# Shaping a minibinder against a Kurthia zopfii transposase

The target is a protein from Kurthia zopfii annotated as "transposase and inactivated derivatives", possibly just one domain of it. All structures and binding outcomes here are computational predictions, not experimental measurements.

Target sequence: MHCIFNLPENLNVEFFEGDLFVTPPKLQNCFCEGRLHMHEKRVQAIKHSYTFESGVVMIHLMIRTYRCSCCKHQFTCDGQLGVQKGTTQNFRQIAVDYAEATSLQKAALKFSTPKSTIWHWQKQLSFQ

Starting design: NALGLSAANDEPVSDEDFRRLQRLYRRLRRRLRRARRRGDDPREIARMEIIAEHARWVIVQRRRGRRVGRVGRAVIAAMESILAAQ

Predicted complex (target, then binder):
Amino acid sequence: MHCIFNLPENLNVEFFEGDLFVTPPKLQNCFCEGRLHMHEKRVQAIKHSYTFESGVVMIHLMIRTYRCSCCKHQFTCDGQLGVQKGTTQNFRQIAVDYAEATSLQKAALKFSTPKSTIWHWQKQLSFQ
Amino acid sequence: NALGLSAANDEPVSDEDFRRLQRLYRRLRRRLRRARRRGDDPREIARMEIIAEHARWVIVQRRRGRRVGRVGRAVIAAMESILAAQ
Repeated sequence: MHCIFNLPENLNVEFFEGDLFVTPPKLQNCFCEGRLHMHEKRVQAIKHSYTFESGVVMIHLMIRTYRCSCCKHQFTCDGQLGVQKGTTQNFRQIAVDYAEATSLQKAALKFSTPKSTIWHWQKQLSFQ
Repeated sequence: NALGLSAANDEPVSDEDFRRLQRLYRRLRRRLRRARRRGDDPREIARMEIIAEHARWVIVQRRRGRRVGRVGRAVIAAMESILAAQ
């Protein structure tokens, strides 16, 4: 499952008909060794991949915000998927690869994403 | 659906779907408790736990009047699939 969808192996993943349910592992300790307490959690739907059968594959990502009881820092764990404006880095890379193999117009249609957005991603990724 | 999959752009969970969601969630929790007691396959237990956590979050949001229909329908389908598999 993880390999097919290019997901880090440490994520808890389940797949149903074009939807991935993704839960990062729960954190217990801060890097300062203080105990973490979960402050908030939410589920966000994020574009992640594409299959012929389902089209755009969404993830329902469990995003948890923790607070350290010791150092009082608050931080959010989102699975290191490069989430940006409702997309993962994997989704942006797939869309750019397709645009480069075909055209911006064809990629925009396939991934339901404006051409200008894919063009901006193409520029971002070229600086890696 | 555009990139803006925020609560503002989502549908509410209907009364019918909410009753179904709550019923499936209770059944899933019961199966999960039994699976833990029996020491069933850890992978199957983890699978149920992922979906149960999402289902609980949807139930809480719906009670708060939040529009989470997309996730709600996906969670219903996932629970139906899990419960039918046994």

The 86-residue binder lays its second and third helices across the target's strands. On helix 2, I50, I51 and H54 gather around target F21, R47 pairs with target E14, E53 pairs with target K41 and R64, and W57 lies along target K41 to V43. On helix 3, V71, A74, V75, A78, S81 and I82 run from target V43 past F21 to F16.

Each candidate carries binder mutations made in the parent, the best design so far, and is ranked against it.

## Helix 2 and the N-terminal loop

Problem: What does I to L at position 50, on helix 2, do?

Solution: The candidate ranks about level, so the parent stays. Leucine keeps isoleucine's contacts with target N12 and F21 and also reaches E14 and T23. Touching these polar neighbours with a hydrocarbon side chain apparently adds little.

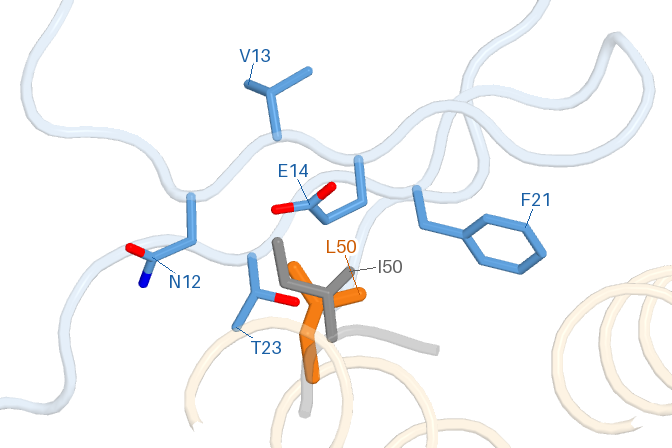
I to L at position 50 near target N12, E14, F21 and T23, with the old side chain gray, the new one orange and target residues blue. Each close-up shows one of several predicted models, with close polar atoms joined by dashes; the description keeps to bonds found in a majority of the models.

Problem: How do A to L at position 2, L to R at position 3, A to G at position 78 and S to K at position 81 fare together?

Solution: They rank far lower and are dropped, with no reliable binding mode predicted. The two loop residues have little hold on the target in the parent, whereas A78 rests on target F16 and F21, and S81 on F16. Glycine could weaken helix 3 and lysine could crowd F16, but neither is tested alone.

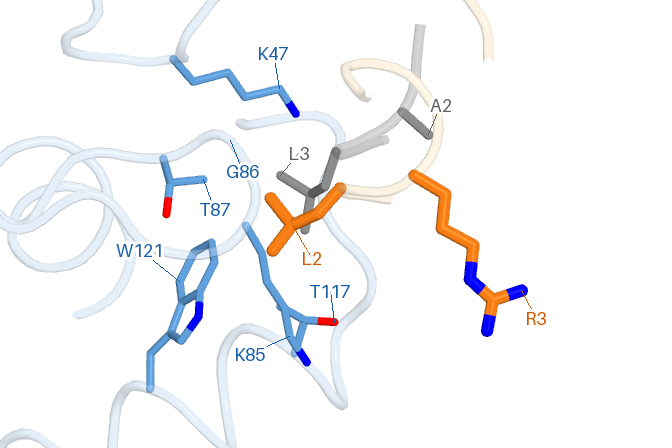
The mutations at positions 2 and 3, with target K47, K85, G86, T87 and W121.

Problem: What follows from H to V at position 54, in the middle of helix 2?

Solution: This candidate ranks far lower and is discarded. Histidine sits among target F21, V43, H60 and M62 and hydrogen-bonds to the H60 backbone. Valine yields no dependable complex, probably because it is too short to fill the site.

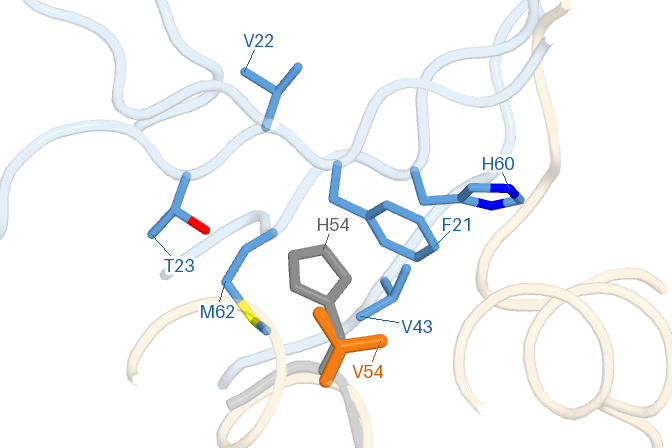
H to V at position 54, overlaid on the parent's pose, with target F21, V43, H60 and M62.

Problem: What about L to E at position 5 with R to F at position 47?

Solution: The pair ranks much lower, so the parent stands, and the binder cannot be placed with confidence. Loop residue L5 has no lasting contact, but R47 lies against target E14 and F16 and forms a salt bridge with E14. Losing that bridge may matter in this pose.

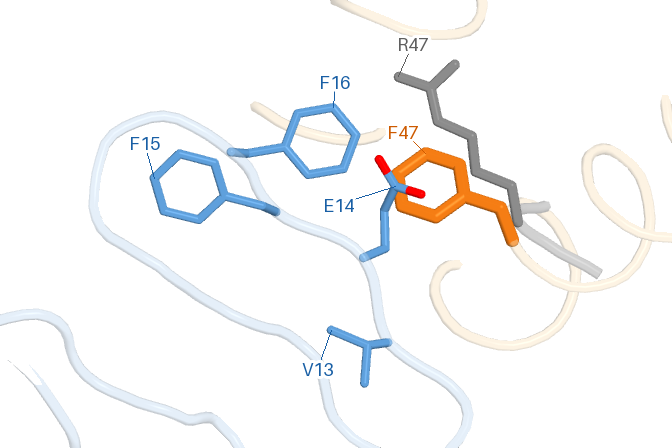
R to F at position 47, overlaid on the parent's pose, with target E14 and F16.

Problem: How does the design respond to E to T at position 53 and W to I at position 57?

Solution: It ranks far lower, its placement becomes uncertain, and both mutations are left behind. Threonine cannot reproduce E53's salt bridges to target K41 and R64, and isoleucine lacks the side-chain donor for W57's hydrogen bond to the K41 backbone. Either loss could contribute.

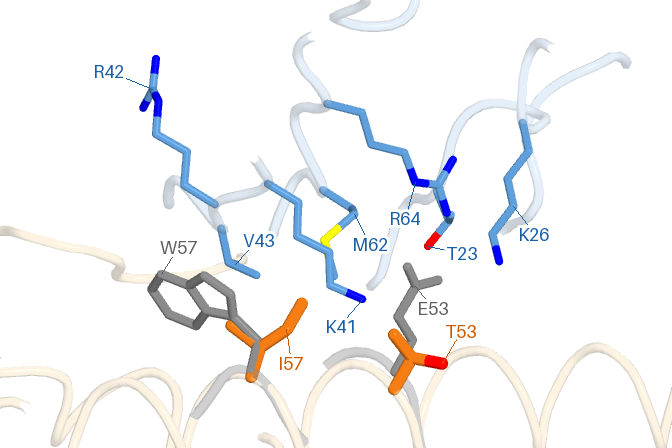
The mutations at positions 53 and 57, overlaid on the parent's pose, with target K41, R42, V43, M62 and R64.

Problem: Where do A to N at position 2 and H to F at position 54 leave the design?

Solution: It ranks far higher and becomes the parent. Phenylalanine gives up histidine's hydrogen bond but keeps its packing partners and adds target V22 and T23, while binder N2 merely grazes target P114. Binder I50 leaves target F21, and V71 leaves V43. A larger nonpolar ring in this mostly hydrophobic site is a plausible explanation, though the two mutations are not separated.

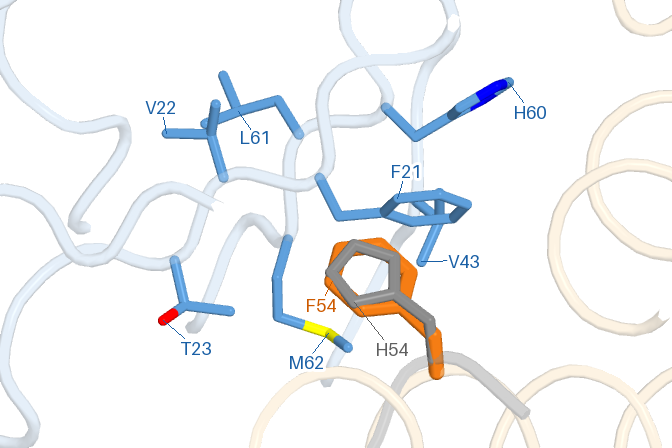
H to F at position 54, with target F21, V22, T23, V43, H60 and M62.

## The rim and the aromatic patch

Problem: What comes of A to Q at position 46 and A to R at position 77?

Solution: The candidate ranks higher, and both mutations carry forward. Neither alanine holds a steady contact. Now Q46 on helix 2 hydrogen-bonds to target N12, and R77 on helix 3 forms a salt bridge with target D19. Longer side chains seem to reach polar partners at the rim, though their shares of the gain are unknown.

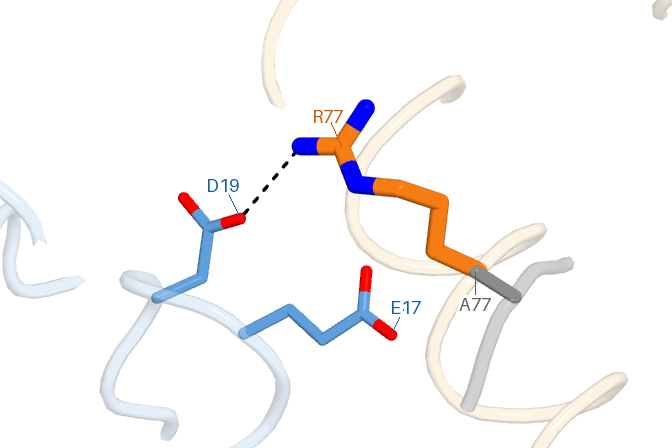
A to R at position 77, with target E17 and D19.

Problem: What does R to A at position 47 do by itself?

Solution: It ranks far lower and is not kept. Alanine cannot form the salt bridge to target E14 and has little bulk to set against F16. No convincing pose emerges, suggesting that this parent relies on the arginine.

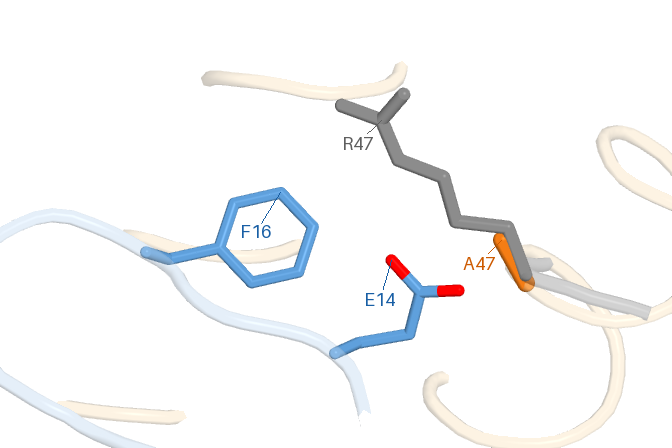
R to A at position 47, overlaid on the parent's pose, with target E14 and F16.

Problem: How do L to F at position 3, L to V at position 5, I to A at position 51 and F to L at position 54 combine?

Solution: The result ranks far lower, with no trustworthy pose, and the parent remains. In the parent's loop, L3 only brushes the target and L5 touches target K47 and M58. On helix 2, I51 covers target F16 and F21 while F54 fills the neighbouring site. Shrinking both may hollow out the interface, although the loop mutations could also contribute.

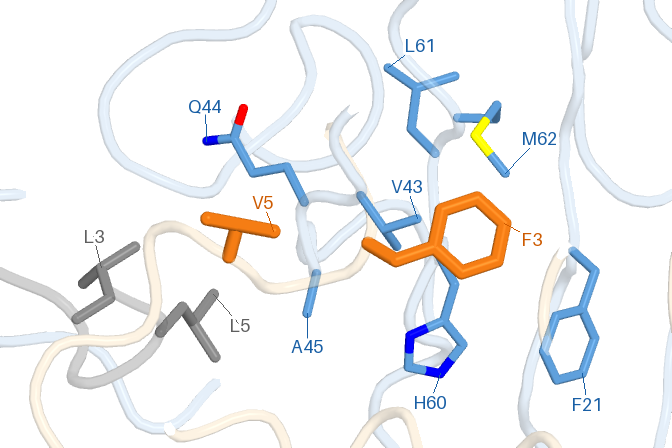
The mutations at positions 3 and 5, overlaid on the parent's pose, with target F21, V43, Q44, A45 and H60.

Problem: What happens on helix 3 with V to L at position 75 and I to V at position 82?

Solution: The candidate ranks lower and is set aside. Position 75 still meets target F21 and position 82 still meets F16, but binder F54 loses target T23 and binder A74 loses H60. The altered sizes may change how the helices seat.

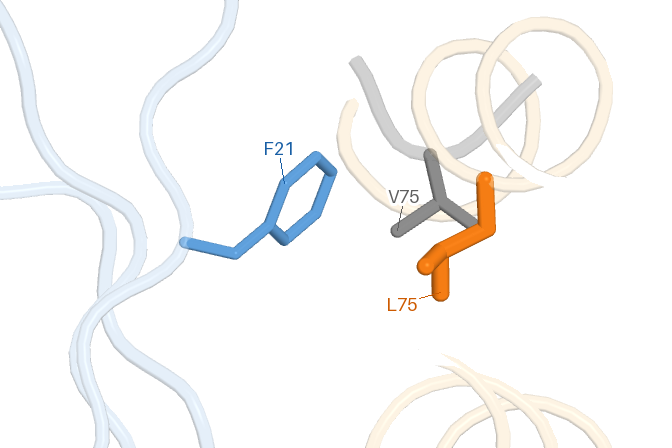
V to L at position 75, with target F21.

## Helix 2 and the target's polar side chains

Problem: What results from L to H at position 3, E to W at position 53, W to M at position 57 and R to H at position 77?

Solution: A far lower rank follows, without a credible complex, so the parent is retained. L3 makes only glancing contacts, but the other mutations remove the groups that bridge to target K41, R64 and D19 and bond to the K41 backbone. Their combined loss is a likely cause.

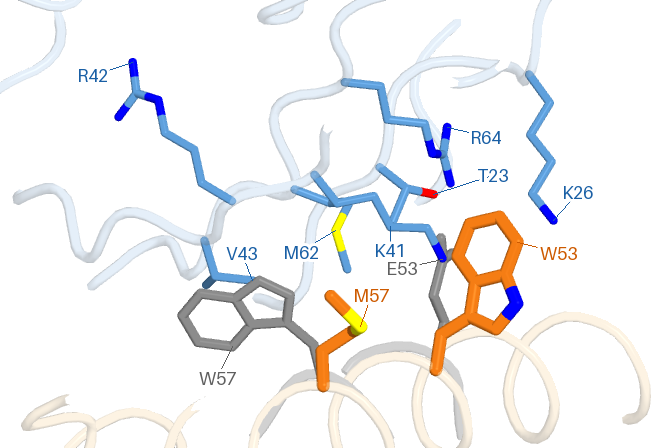
The mutations at positions 53 and 57, overlaid on the parent's pose, with target K41, R42, M62 and R64.

Problem: How does I to D at position 50 compare?

Solution: It ranks higher and takes over as parent. Isoleucine lies against target N12 and E14, whereas aspartate hydrogen-bonds to N12 and touches T23. Binder Q46 loses its own bond to N12, F54 lets go of T23, and L3 settles on target V56 and S112. With leucine making no difference earlier, this spot appears to suit a polar residue better than a hydrophobic one.

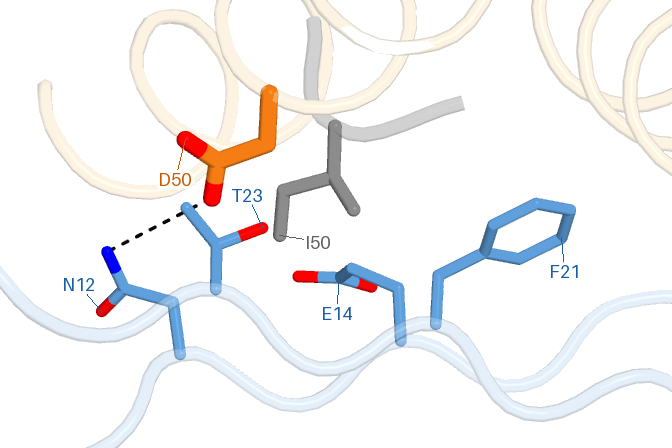
I to D at position 50, with target N12, E14, F21 and T23.

Problem: Does R to K at position 56, on helix 2, change anything?

Solution: The rank is essentially unchanged, and the parent stays. Arginine sits near the like charge of target K41, while lysine has no persistent contact. Any repulsion relieved seems minor.

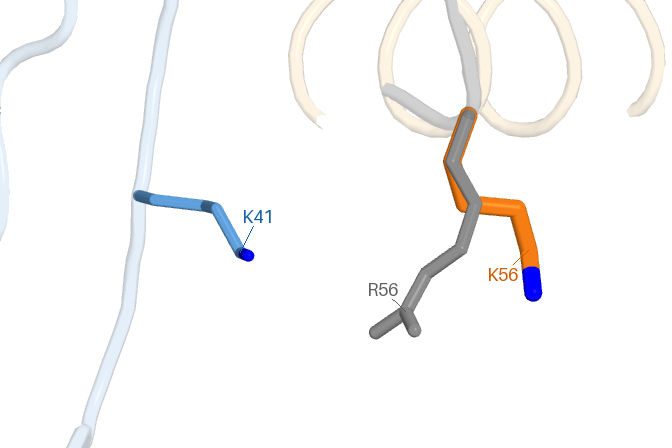
R to K at position 56, with target K41.

Problem: What is the effect of L to N at position 3, A to G at position 7, R to A at position 47 and W to E at position 57?

Solution: Together they rank higher and form the new parent, in a shifted pose. E57 trades tryptophan's backbone hydrogen bond for a salt bridge to target K41 and packs against V43 and M62. In the loop, N3 moves to target K85 and G7 stays clear. Binder R70 and V71 gain target A45 and V43, respectively.

A47 still touches target E14, but the bridges to E14 from binder R43 and R47 are gone. D50 leaves target N12 and T23 and sits near E14's like charge. Alanine at 47 ranks far lower in an earlier parent, so the new pose and charge pair may compensate here, though no mutation is isolated.

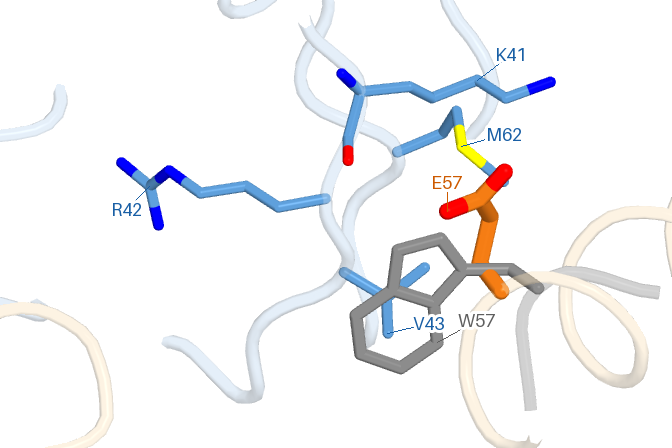
W to E at position 57, with target K41, R42, V43 and M62.

Problem: How do S to D at position 6, E to A at position 53, E to K at position 57 and Q to N at position 61 fare?

Solution: They rank far lower and are rejected, leaving the docking unresolved. Loop residue S6 only skims target Q44. The other mutations strip away both acids facing target K41, put a positive charge there, and shorten Q61, which bonds to the K41 backbone. Charge mismatch probably contributes.

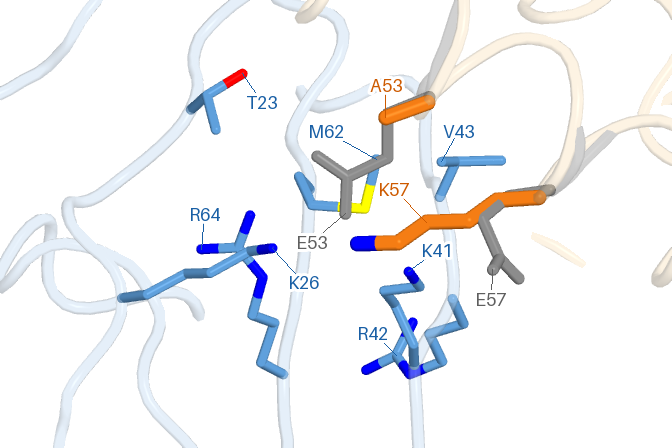
The mutations at positions 53 and 57, overlaid on the parent's pose, with target K41, M62 and R64.

Problem: What do L to G at position 5 and F to I at position 54 bring?

Solution: The candidate ranks lower, and the parent holds. Neither residue at position 5 has a stable contact. Isoleucine keeps target F21 and V43 but loses phenylalanine's reach to H60, L61 and M62, again suggesting that this site prefers a ring.

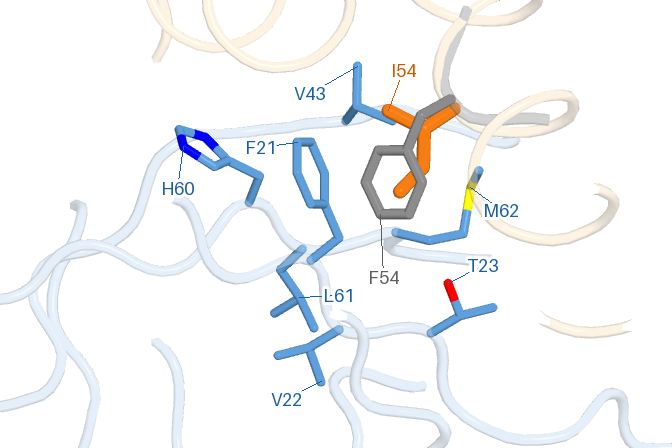
F to I at position 54, with target F21, V43, H60, L61 and M62.

## What this target wants

The best design is the parent that introduces E57. It ranks far higher than the start, with a confidently predicted interface.

Final design: NNNGLSGANDEPVSDEDFRRLQRLYRRLRRRLRRARRRGDDPREIQAMEDIAEFAREVIVQRRRGRRVGRVGRAVIRAMESILAAQ

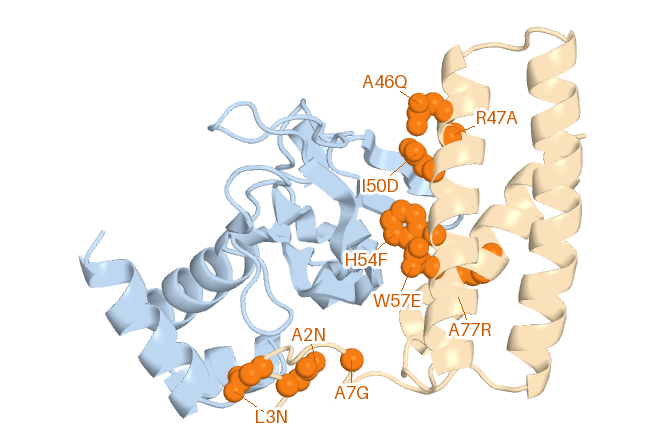
The final complex, with the target pale blue, the binder pale orange and side chains that differ from the start as orange spheres.

The predictions favor an aromatic ring at binder position 54, best as phenylalanine, among target F21, V43, H60, L61 and M62. Beside it, I51, A74, V75, A78 and I82 supply nonpolar cover for target F16 and F21, and V71 meets V43.

Around that core they favor matched polar groups: glutamates at 53 and 57 facing target K41, with E53 also reaching R64, glutamine at 61 for the K41 backbone, and arginine at 77 for target D19. Aspartate at 50 helps when introduced, although its hydrogen bond does not survive the shift in pose. Position 47 depends on context, tolerating alanine only in the shifted design.

They disfavor aliphatic residues at 54, and combinations that remove the acid at 53, put lysine opposite target K41, or resize the side chains covering F16 and F21. Most of this evidence comes from grouped mutations, so it describes combinations more firmly than single residues.